The binder covers a surface of a DUF3887 domain-containing protein from Sphingomonadales where a helix lies beside a strand and the loop that follows it. The helix offers both hydrophobic and polar side chains, while the strand offers backbone hydrogen bonds, with charged residues close by.

Target sequence: MKLFRAILYIISLAVATPSLAQATPETLANDVLVAYQKGNVDEFSKLVTASPLLDKTATLKAQIKTNIQTLLDIYGPVEGWELVRAKSASDRYVENSYLIFQNEYATRLKLSFYKRSSGWIIASFKIDDSISELLEEAD

The starting binder, a nanobody: QLQLVESGGGLVQAGGSMRLSCAASGSIIDKFMGWHRQAPGKQRELVAAIMRDRTSYDDSVKGRFTISRDNTKNTVYLQMNSLKVEDTAVYYCARFLATVDPGEYYWGQGTQVTVSS

Co-folded model of the target and the binder:
């Protein structure tokens, strides 16, 4: 009886094979927001330019890093964020809008996500300080 | 579309001063504005940025350059003091956003600044 239970437990553990976690809009957004909060402009640029749909030139990546560093310099460190809106065009295309609380003022982050057969990707991003547009989106 | 026109560049002796202007065709109130420069054989680099009353500077120009704006004239300025030969470049005014959509960047035509020894 005890040996039979041990066999069932071993079989159950053997079924739990390692797999790559599927990225979701939520996990992708969290990775971007954490990179921004840490001031890791290299990781931020890497995450938002990972899409195979983008023309990923060295110039684009350098411009993104410079712009993100400038936003951190002007608005100060990220203190937190809040998801204000999640919109779906379909079950394969989602856009999230975040209010980002920075030390000196707030910014907004828009992230668009597309689900390929191989999993979710970030399709586009935008950070600015157009907070009035975010208020219109929040209804 | 927002149009940006730089002026005020030219030839100046090392140690001298120069003021660049960037006239915008529309409101720059609450716009993220900056000056970039491109020296011969180098990539374009951000020199100074302004949003509202907050500024950011590249380390190479801190204490020598001052960015400012006049919202009633829709104009951004770059006051350049203690100029060095290394400051020789084409200077570009820009309105820019952190995005992967290059259509959100607005650039002027540039103005040449040449600092002679």
């Amino acid at each position: 009886m005890k040996l039979f239970r041990a066999i069932l437990y071993i079989i159950s553990l053997a079924v739990a094979t390692p797999s790559l976690a599927q990225a979701t809009p939520e996990t992708l957004a969290n990775d971007v927001l954490v990179a921004y909060q840490k001031g890791n402009v290299d990781e931020f640029s890497k995450l938002v330019t990972a899409s195979p749909l983008l023309d990923k030139t060295a110039t684009l990546k350098a411009q993104i890093k410079t712009n993100i560093q400038t936003l951190l310099d002007i608005y100060g460190p990220v203190e937190g964020w809040e998801l204000v809106r999640a919109k779906s065009a379909s079950d394969r295309y989602v856009e999230n809008s975040y209010l980002i609380f920075q030390n000196e003022y707030a910014t907004r982050l828009k992230l668009s996500f597309y689900k390929r057969s191989s999993g979710w990707i970030i399709a586009s991003f935008k950070i600015d300080d157009s907070i009035s547009e975010l208020l219109e989106e929040a209804d | 579309q927002l149009q940006l026109v730089e002026s005020g560049g030219g030839l100046v002796q090392a140690g001298g001063s120069m003021r660049l202007s960037c006239a915008a065709s529309g409101s720059i109130i609450d716009k993220f504005m900056g000056w970039h420069r491109q020296a011969p054989g180098k990539q374009r680099e951000l020199v100074a940025a302004i949003m509202r009353d907050r500024t950011s500077y590249d380390d190479s120009v801190k204490g020598r350059f001052t960015i400012s704006r006049d919202n009633t004239k829709n104009t951004v300025y770059l006051q350049m003091n203690s100029l060095k030969v290394e400051d020789t470049a084409v200077y570009y005014c820009a309105r820019f956003l952190a995005t992967v959509d290059p259509g959100e960047y607005y650039w002027g035509q540039g103005t040449q600044v040449t600092v002679s020894s």

All structures here are computed models, and the outcomes are predictions drawn from them rather than measurements. Residues are numbered sequentially along each chain, not by an antibody scheme. Replacements are always in the binder, and each variant is built from and compared with the current lead, initially the starting nanobody.

## Variant 1

In CDR1, D30 grazes target D129. In CDR3, T99 hydrogen-bonds to the backbone of target F125 and rests against K126. What do D30->S and T99->S do?

Predicted binding is essentially unchanged, and the starting design stays. Both serines keep the old contacts, and binder E104 now packs against target K126. The threonine methyl group at 99 seems dispensable.

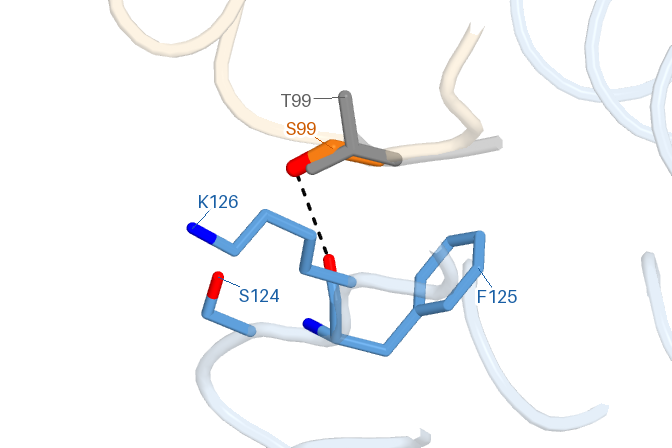
T99->S beside target S124, F125 and K126, with the old side chain gray, the new one orange and target residues blue. In every panel, a dashed line is a polar contact in that particular model; the text counts only contacts that most of the models share.

## Variant 2

R52 in CDR2 has no stable target contact, while V100 in CDR3 lies against target L54, S124 and F125. How does the binder fare with R52->V and V100->D?

The predicted effect is positive, and this becomes the current lead. D100 forms a salt bridge with target K56 and a hydrogen bond to the F125 backbone. Binder F32 and R95 also engage target D129, although S56 loses its bond to target D73. The new charge pairs may explain the gain, but neither replacement is tested alone.

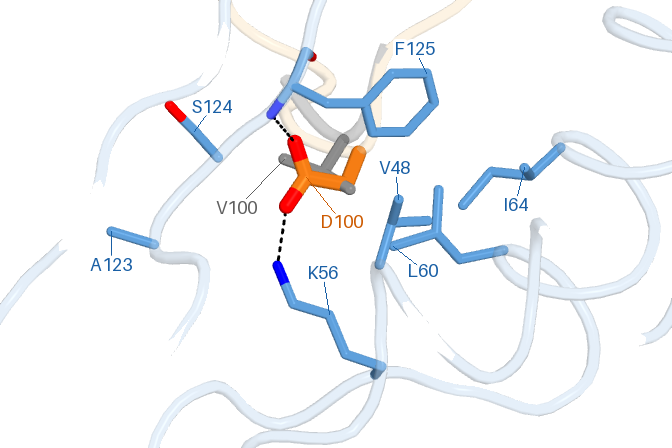
V100->D among target K56, S124 and F125.

## Variant 3

In CDR3, R95 forms a salt bridge with target D129, and T99 contacts target F125 and K126. What follows from R95->K and T99->E?

A large predicted loss follows, and the variant cannot be placed reliably on the target. Lysine may not reproduce arginine's geometry, or glutamate may fit poorly beside the strand, but there are no dependable contacts to check.

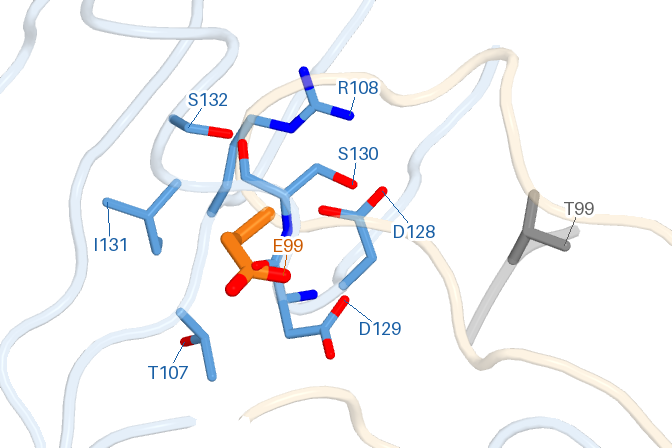
T99->E, with the variant superimposed on the earlier design's pose, near target R108, D128 and D129.

## Variant 4

On the target helix, S56 of CDR2 touches I74, and F96 of CDR3 covers N67, T70 and L71. What is expected of S56->F with F96->L?

This is expected to be a much weaker binder, with no trustworthy model of the complex. Added bulk at 56 could crowd the helix, while leucine at 96 offers less surface than the ring.

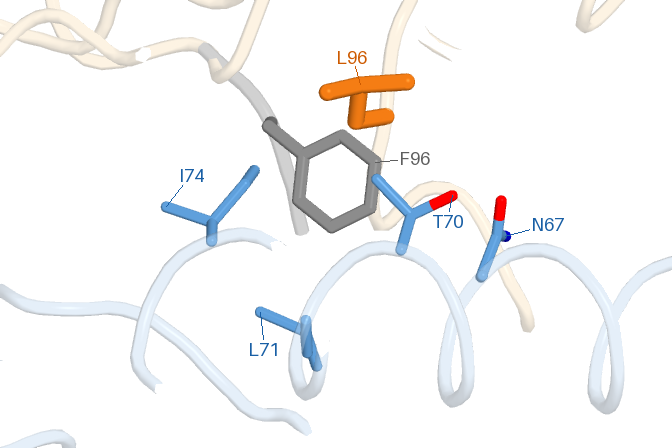
F96->L facing target N67, T70, L71 and I74.

## Variant 5

F32 in CDR1 contacts target L71, I74, Y75 and D129. D100 pairs with target K56 and touches S124 and F125. Where do F32->L and D100->P take the design?

They bring a large predicted gain and are carried forward. L32 keeps the contact with target I74 and the backbone bond to D129, P100 rests on target F125, and S56 regains its bond to target D73. The salt bridge at 100 is evidently dispensable. Several other contacts also vanish, so contacts alone do not explain the gain.

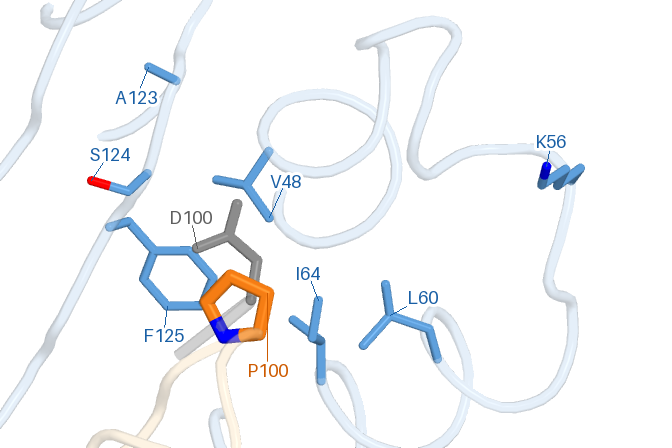
D100->P near target K56, L60, I64 and F125.

## Variant 6

L32 sits against target I74 and bonds to D129, while T99 now only brushes target N67 and F125. What happens with L32->K and T99->F?

Predicted binding is sharply reduced, and no convincing bound arrangement emerges. A charge beside hydrophobic target I74 is probably costly, and a ring at 99 may not fit.

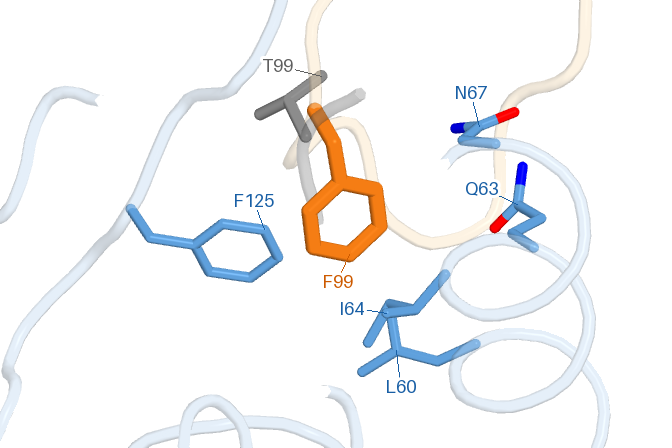
T99->F near target Q63, I64, N67 and F125.

## Variant 7

F96 covers target N67, T70 and L71, and its neighbor L97 lies along target K126 and D128. How do F96->Q and L97->K play out?

The predicted effect is strongly negative, with the binder's position left uncertain. Making both side chains polar plausibly weakens packing on helix and strand at once.

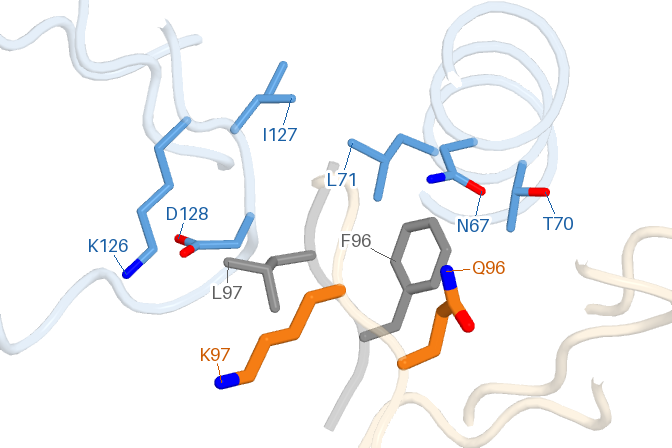
F96->Q and L97->K with target N67, T70, L71, K126 and D128.

## Variant 8

S56 hydrogen-bonds to target D73 and touches I74, and P100 rests on target F125. What comes of S56->G and P100->G?

The pair is expected to reduce affinity greatly. G100 makes a backbone-to-backbone bond with target F125, but G56 loses the D73 bond and hardly reaches I74. Binder R54 also loses contacts with those two target residues, suggesting that CDR2 has loosened from the helix.

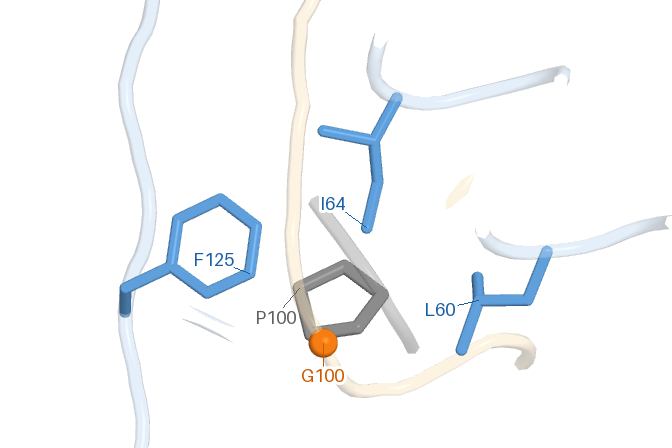
P100->G beside target L60, I64 and F125.

## Variant 9

R54 in CDR2 hydrogen-bonds to the backbone of target D73 and I74 and forms a salt bridge with target E104. F96 covers target N67, T70 and L71. What do R54->Y and F96->L bring?

The result is a large predicted loss. L96 keeps the same partners, and Y54 hydrogen-bonds to target E104, but the salt bridge and both backbone bonds disappear, as does the bond from S56 to target D73. Tyrosine probably cannot match arginine's positive charge and multiple hydrogen-bond donors.

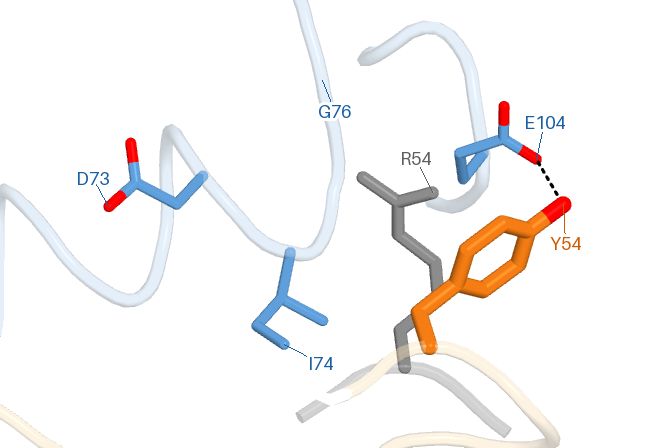
R54->Y near target D73, I74, G76 and E104.

## Variant 10

L32 contacts target I74 and D129, while R54 links target D73, I74 and E104. What if L32->F accompanies R54->Y?

Predicted binding is again greatly reduced, this time without a reliable complex. Earlier leads accommodate F32, so suspicion falls more on losing the arginine, although the ring at 32 may contribute.

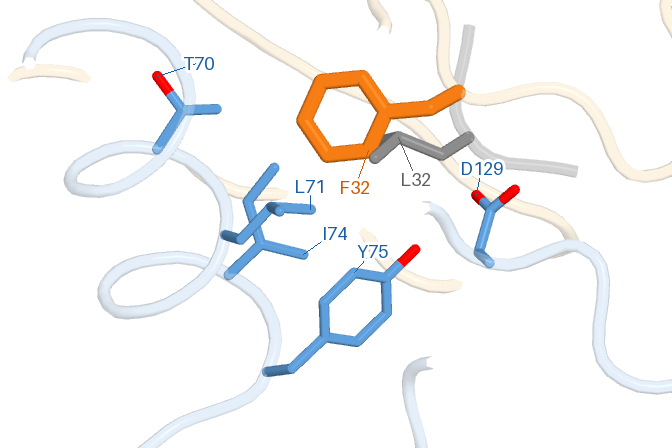
L32->F among target L71, I74, Y75 and D129.

## Variant 11

With L32 and R54 both still touching target I74 in the current lead, how do L32->H and R54->F compare?

A much weaker binder is expected, and its placement is unresolved. Histidine may be too polar for this patch, and phenylalanine offers no charge to target E104.

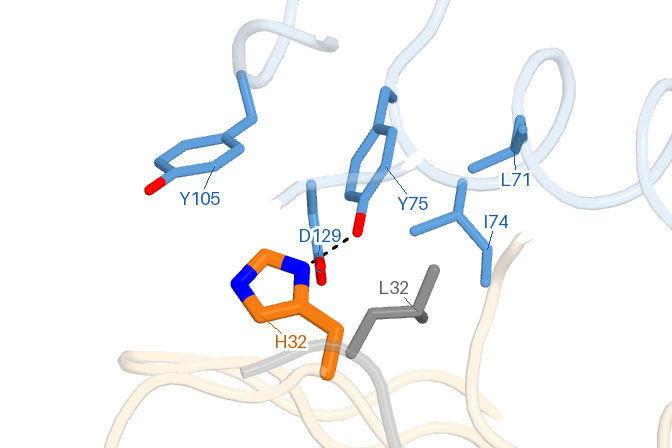
L32->H among target I74, Y75, Y105 and D129.

## Variant 12

R54 bonds to target D73, I74 and E104, and L97 lies along target K126 and D128. What is the effect of R54->F with L97->W?

The predicted effect is negative. F54 touches target I74 and E104 without polar bonds. W97 keeps leucine's partners, but neighboring F96 loses its helix contacts. Either the missing bonds or a CDR3 shifted by the bulky tryptophan could be responsible.

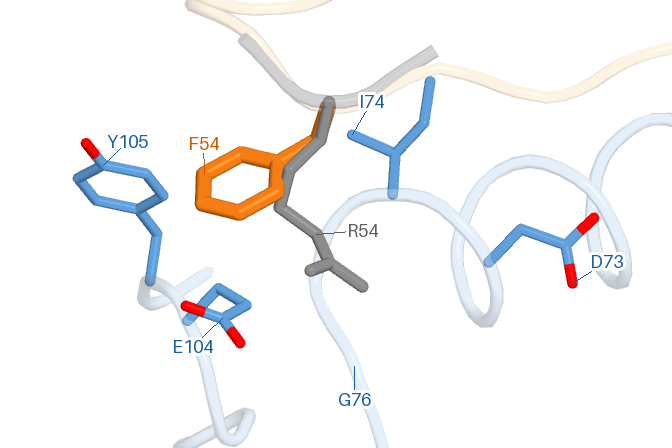
R54->F near target D73, I74, E104 and Y105.

## Variant 13

Again R54 holds the target helix and target E104, while L97 meets target K126 and D128. What about the smaller side chains of R54->V and L97->T?

These are expected to reduce affinity. T97 retains both partners, whereas V54 reaches only target I74. The loss of arginine's polar network is the likelier cause.

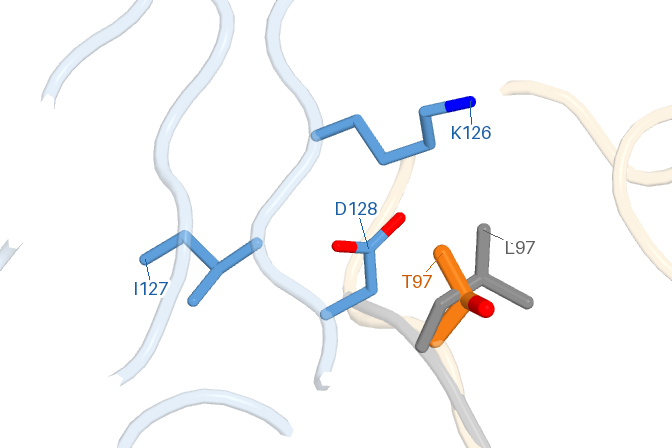
L97->T beside target K126, I127 and D128.

## Variant 14

P100 rests on target F125, and the binder's own E104, in CDR3, forms a salt bridge with target K126. How does the design respond to P100->G and E104->D?

Predicted binding is improved, making this the current lead. D104 only skims target K126, but G100 and T99 both hydrogen-bond to the backbone of target F125, and L32 gains contact with target Y75. Glycine's flexibility may let the loop settle along the strand. Since variant 8 also carries G100, its loss now points toward S56->G, though neither variant isolates a replacement.

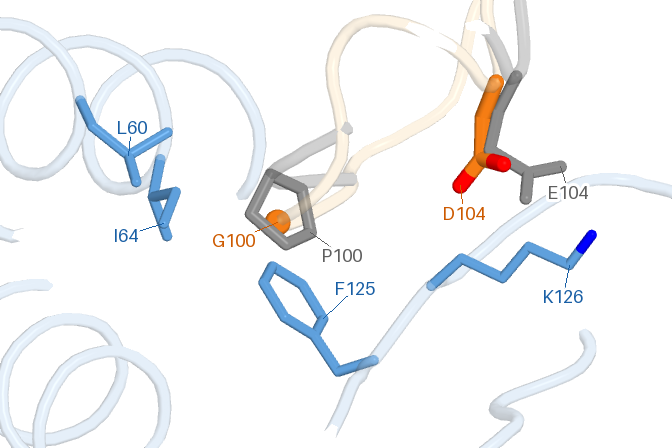
P100->G and E104->D with target L60, I64, F125 and K126.

## Variant 15

S56 touches target T70 and I74 and bonds to D73, while L97 lies along target K126 and D128. What results from S56->N and L97->W?

This variant is expected to be a weaker binder. Both new residues keep the old partners. Elsewhere, A98 gains target I68, L32 loses target Y75, and framework Q43 loses target T59. Extra bulk may shift the binder, but the contacts give no clear explanation.

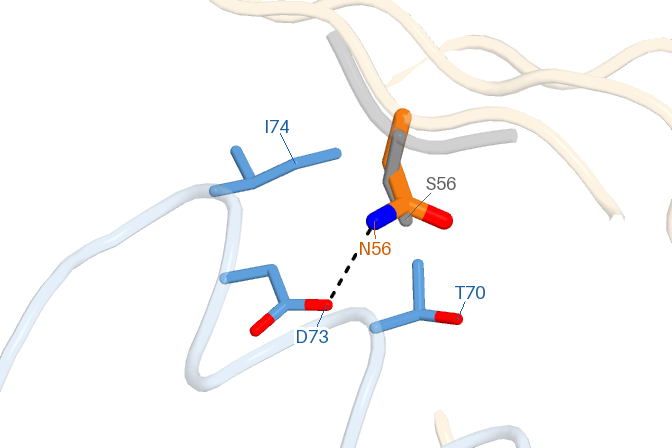
S56->N facing target T70, D73 and I74.

## Variant 16

S56 bonds to target D73, and T99 to the backbone of target F125. How do S56->M and T99->W fare?

The predicted loss is large, and no dependable binding mode is found. Both replacements swap a small hydroxyl-bearing residue for a large hydrophobic one, probably where space is limited.

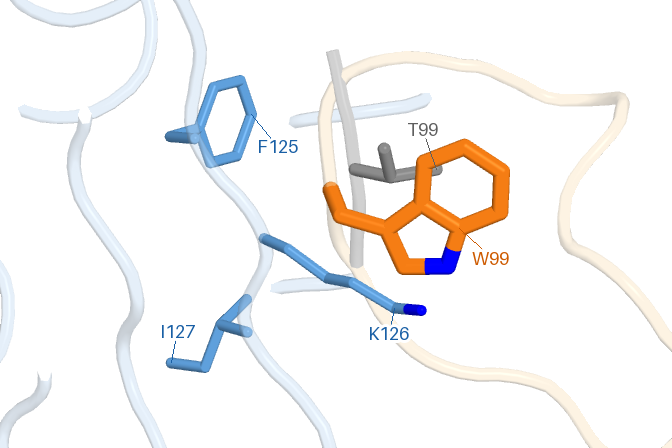
T99->W beside target F125, K126 and I127.

## Variant 17

R54 pairs with target E104 and bonds to the helix backbone, while R95 pairs with target D129. What do R54->Y and R95->K do together?

They are expected to reduce affinity substantially. K95 keeps its salt bridge and adds a hydrogen bond to target S130. Y54 hydrogen-bonds to target E104 but lacks the charge pair and backbone bonds, making it the likelier cause. K95 is not cleared, however, as it also appears in variant 3.

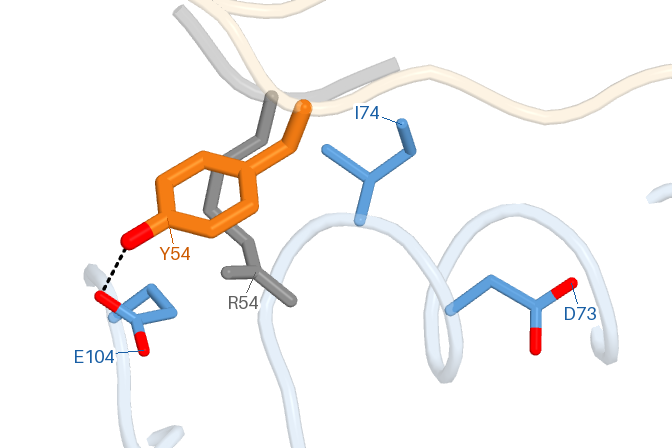
R54->Y with target D73, I74 and E104.

## Variant 18

L32 contacts target I74, Y75 and D129, with a backbone bond to D129, and L97 meets target K126 and D128. What is the outcome of L32->P and L97->F?

Predicted binding is about the same, so the current lead stays. F97 keeps both partners. P32 still touches target Y75 and D129 but gives up I74 and the backbone bond, while binder A49 picks up target I74. Small gains and losses may cancel.

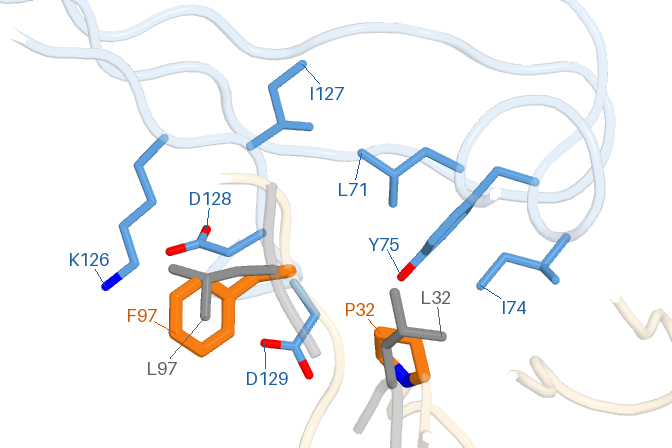
L32->P and L97->F with target I74, Y75, K126, D128 and D129.

## What the target wants

The best design overall is variant 14, which carries F32->L, R52->V, V100->G and E104->D. It is expected to be a much stronger binder than the starting nanobody, and its interface is modelled with confidence.

Final sequence: QLQLVESGGGLVQAGGSMRLSCAASGSIIDKLMGWHRQAPGKQRELVAAIMVDRTSYDDSVKGRFTISRDNTKNTVYLQMNSLKVEDTAVYYCARFLATGDPGDYYWGQGTQVTVSS

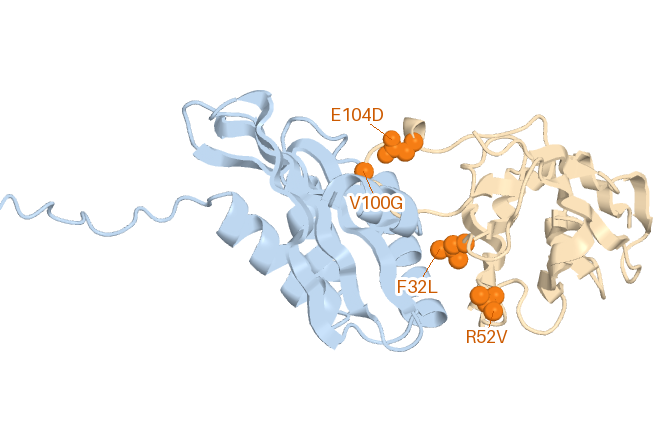
The whole final complex, with the target pale blue, the binder pale orange and side chains that differ from the start as orange spheres.

Because replacements come in pairs, preferences at single positions are inferences. Along the helix, the predictions most consistently favor arginine at binder position 54, which joins the backbone of target D73 and I74 to target E104. They also favor serine at 56 for target D73, phenylalanine at 96 over target N67, T70 and L71, and a nonpolar residue such as leucine at 32 beside target I74 and Y75.

Along the strand, they favor a CDR3 that pairs through its backbone, A98 with target I127 and G100 with target F125, with a small threonine or serine between them. Leucine or phenylalanine suits position 97, and arginine at 95 complements target D129. Salt bridges to target K56 and K126 appear optional.

The predictions argue against replacing binder R54, removing or enlarging the side chain at 56, putting polar or charged residues at 32, 96 or 97, using tryptophan at 97, and adding bulk or negative charge at 99.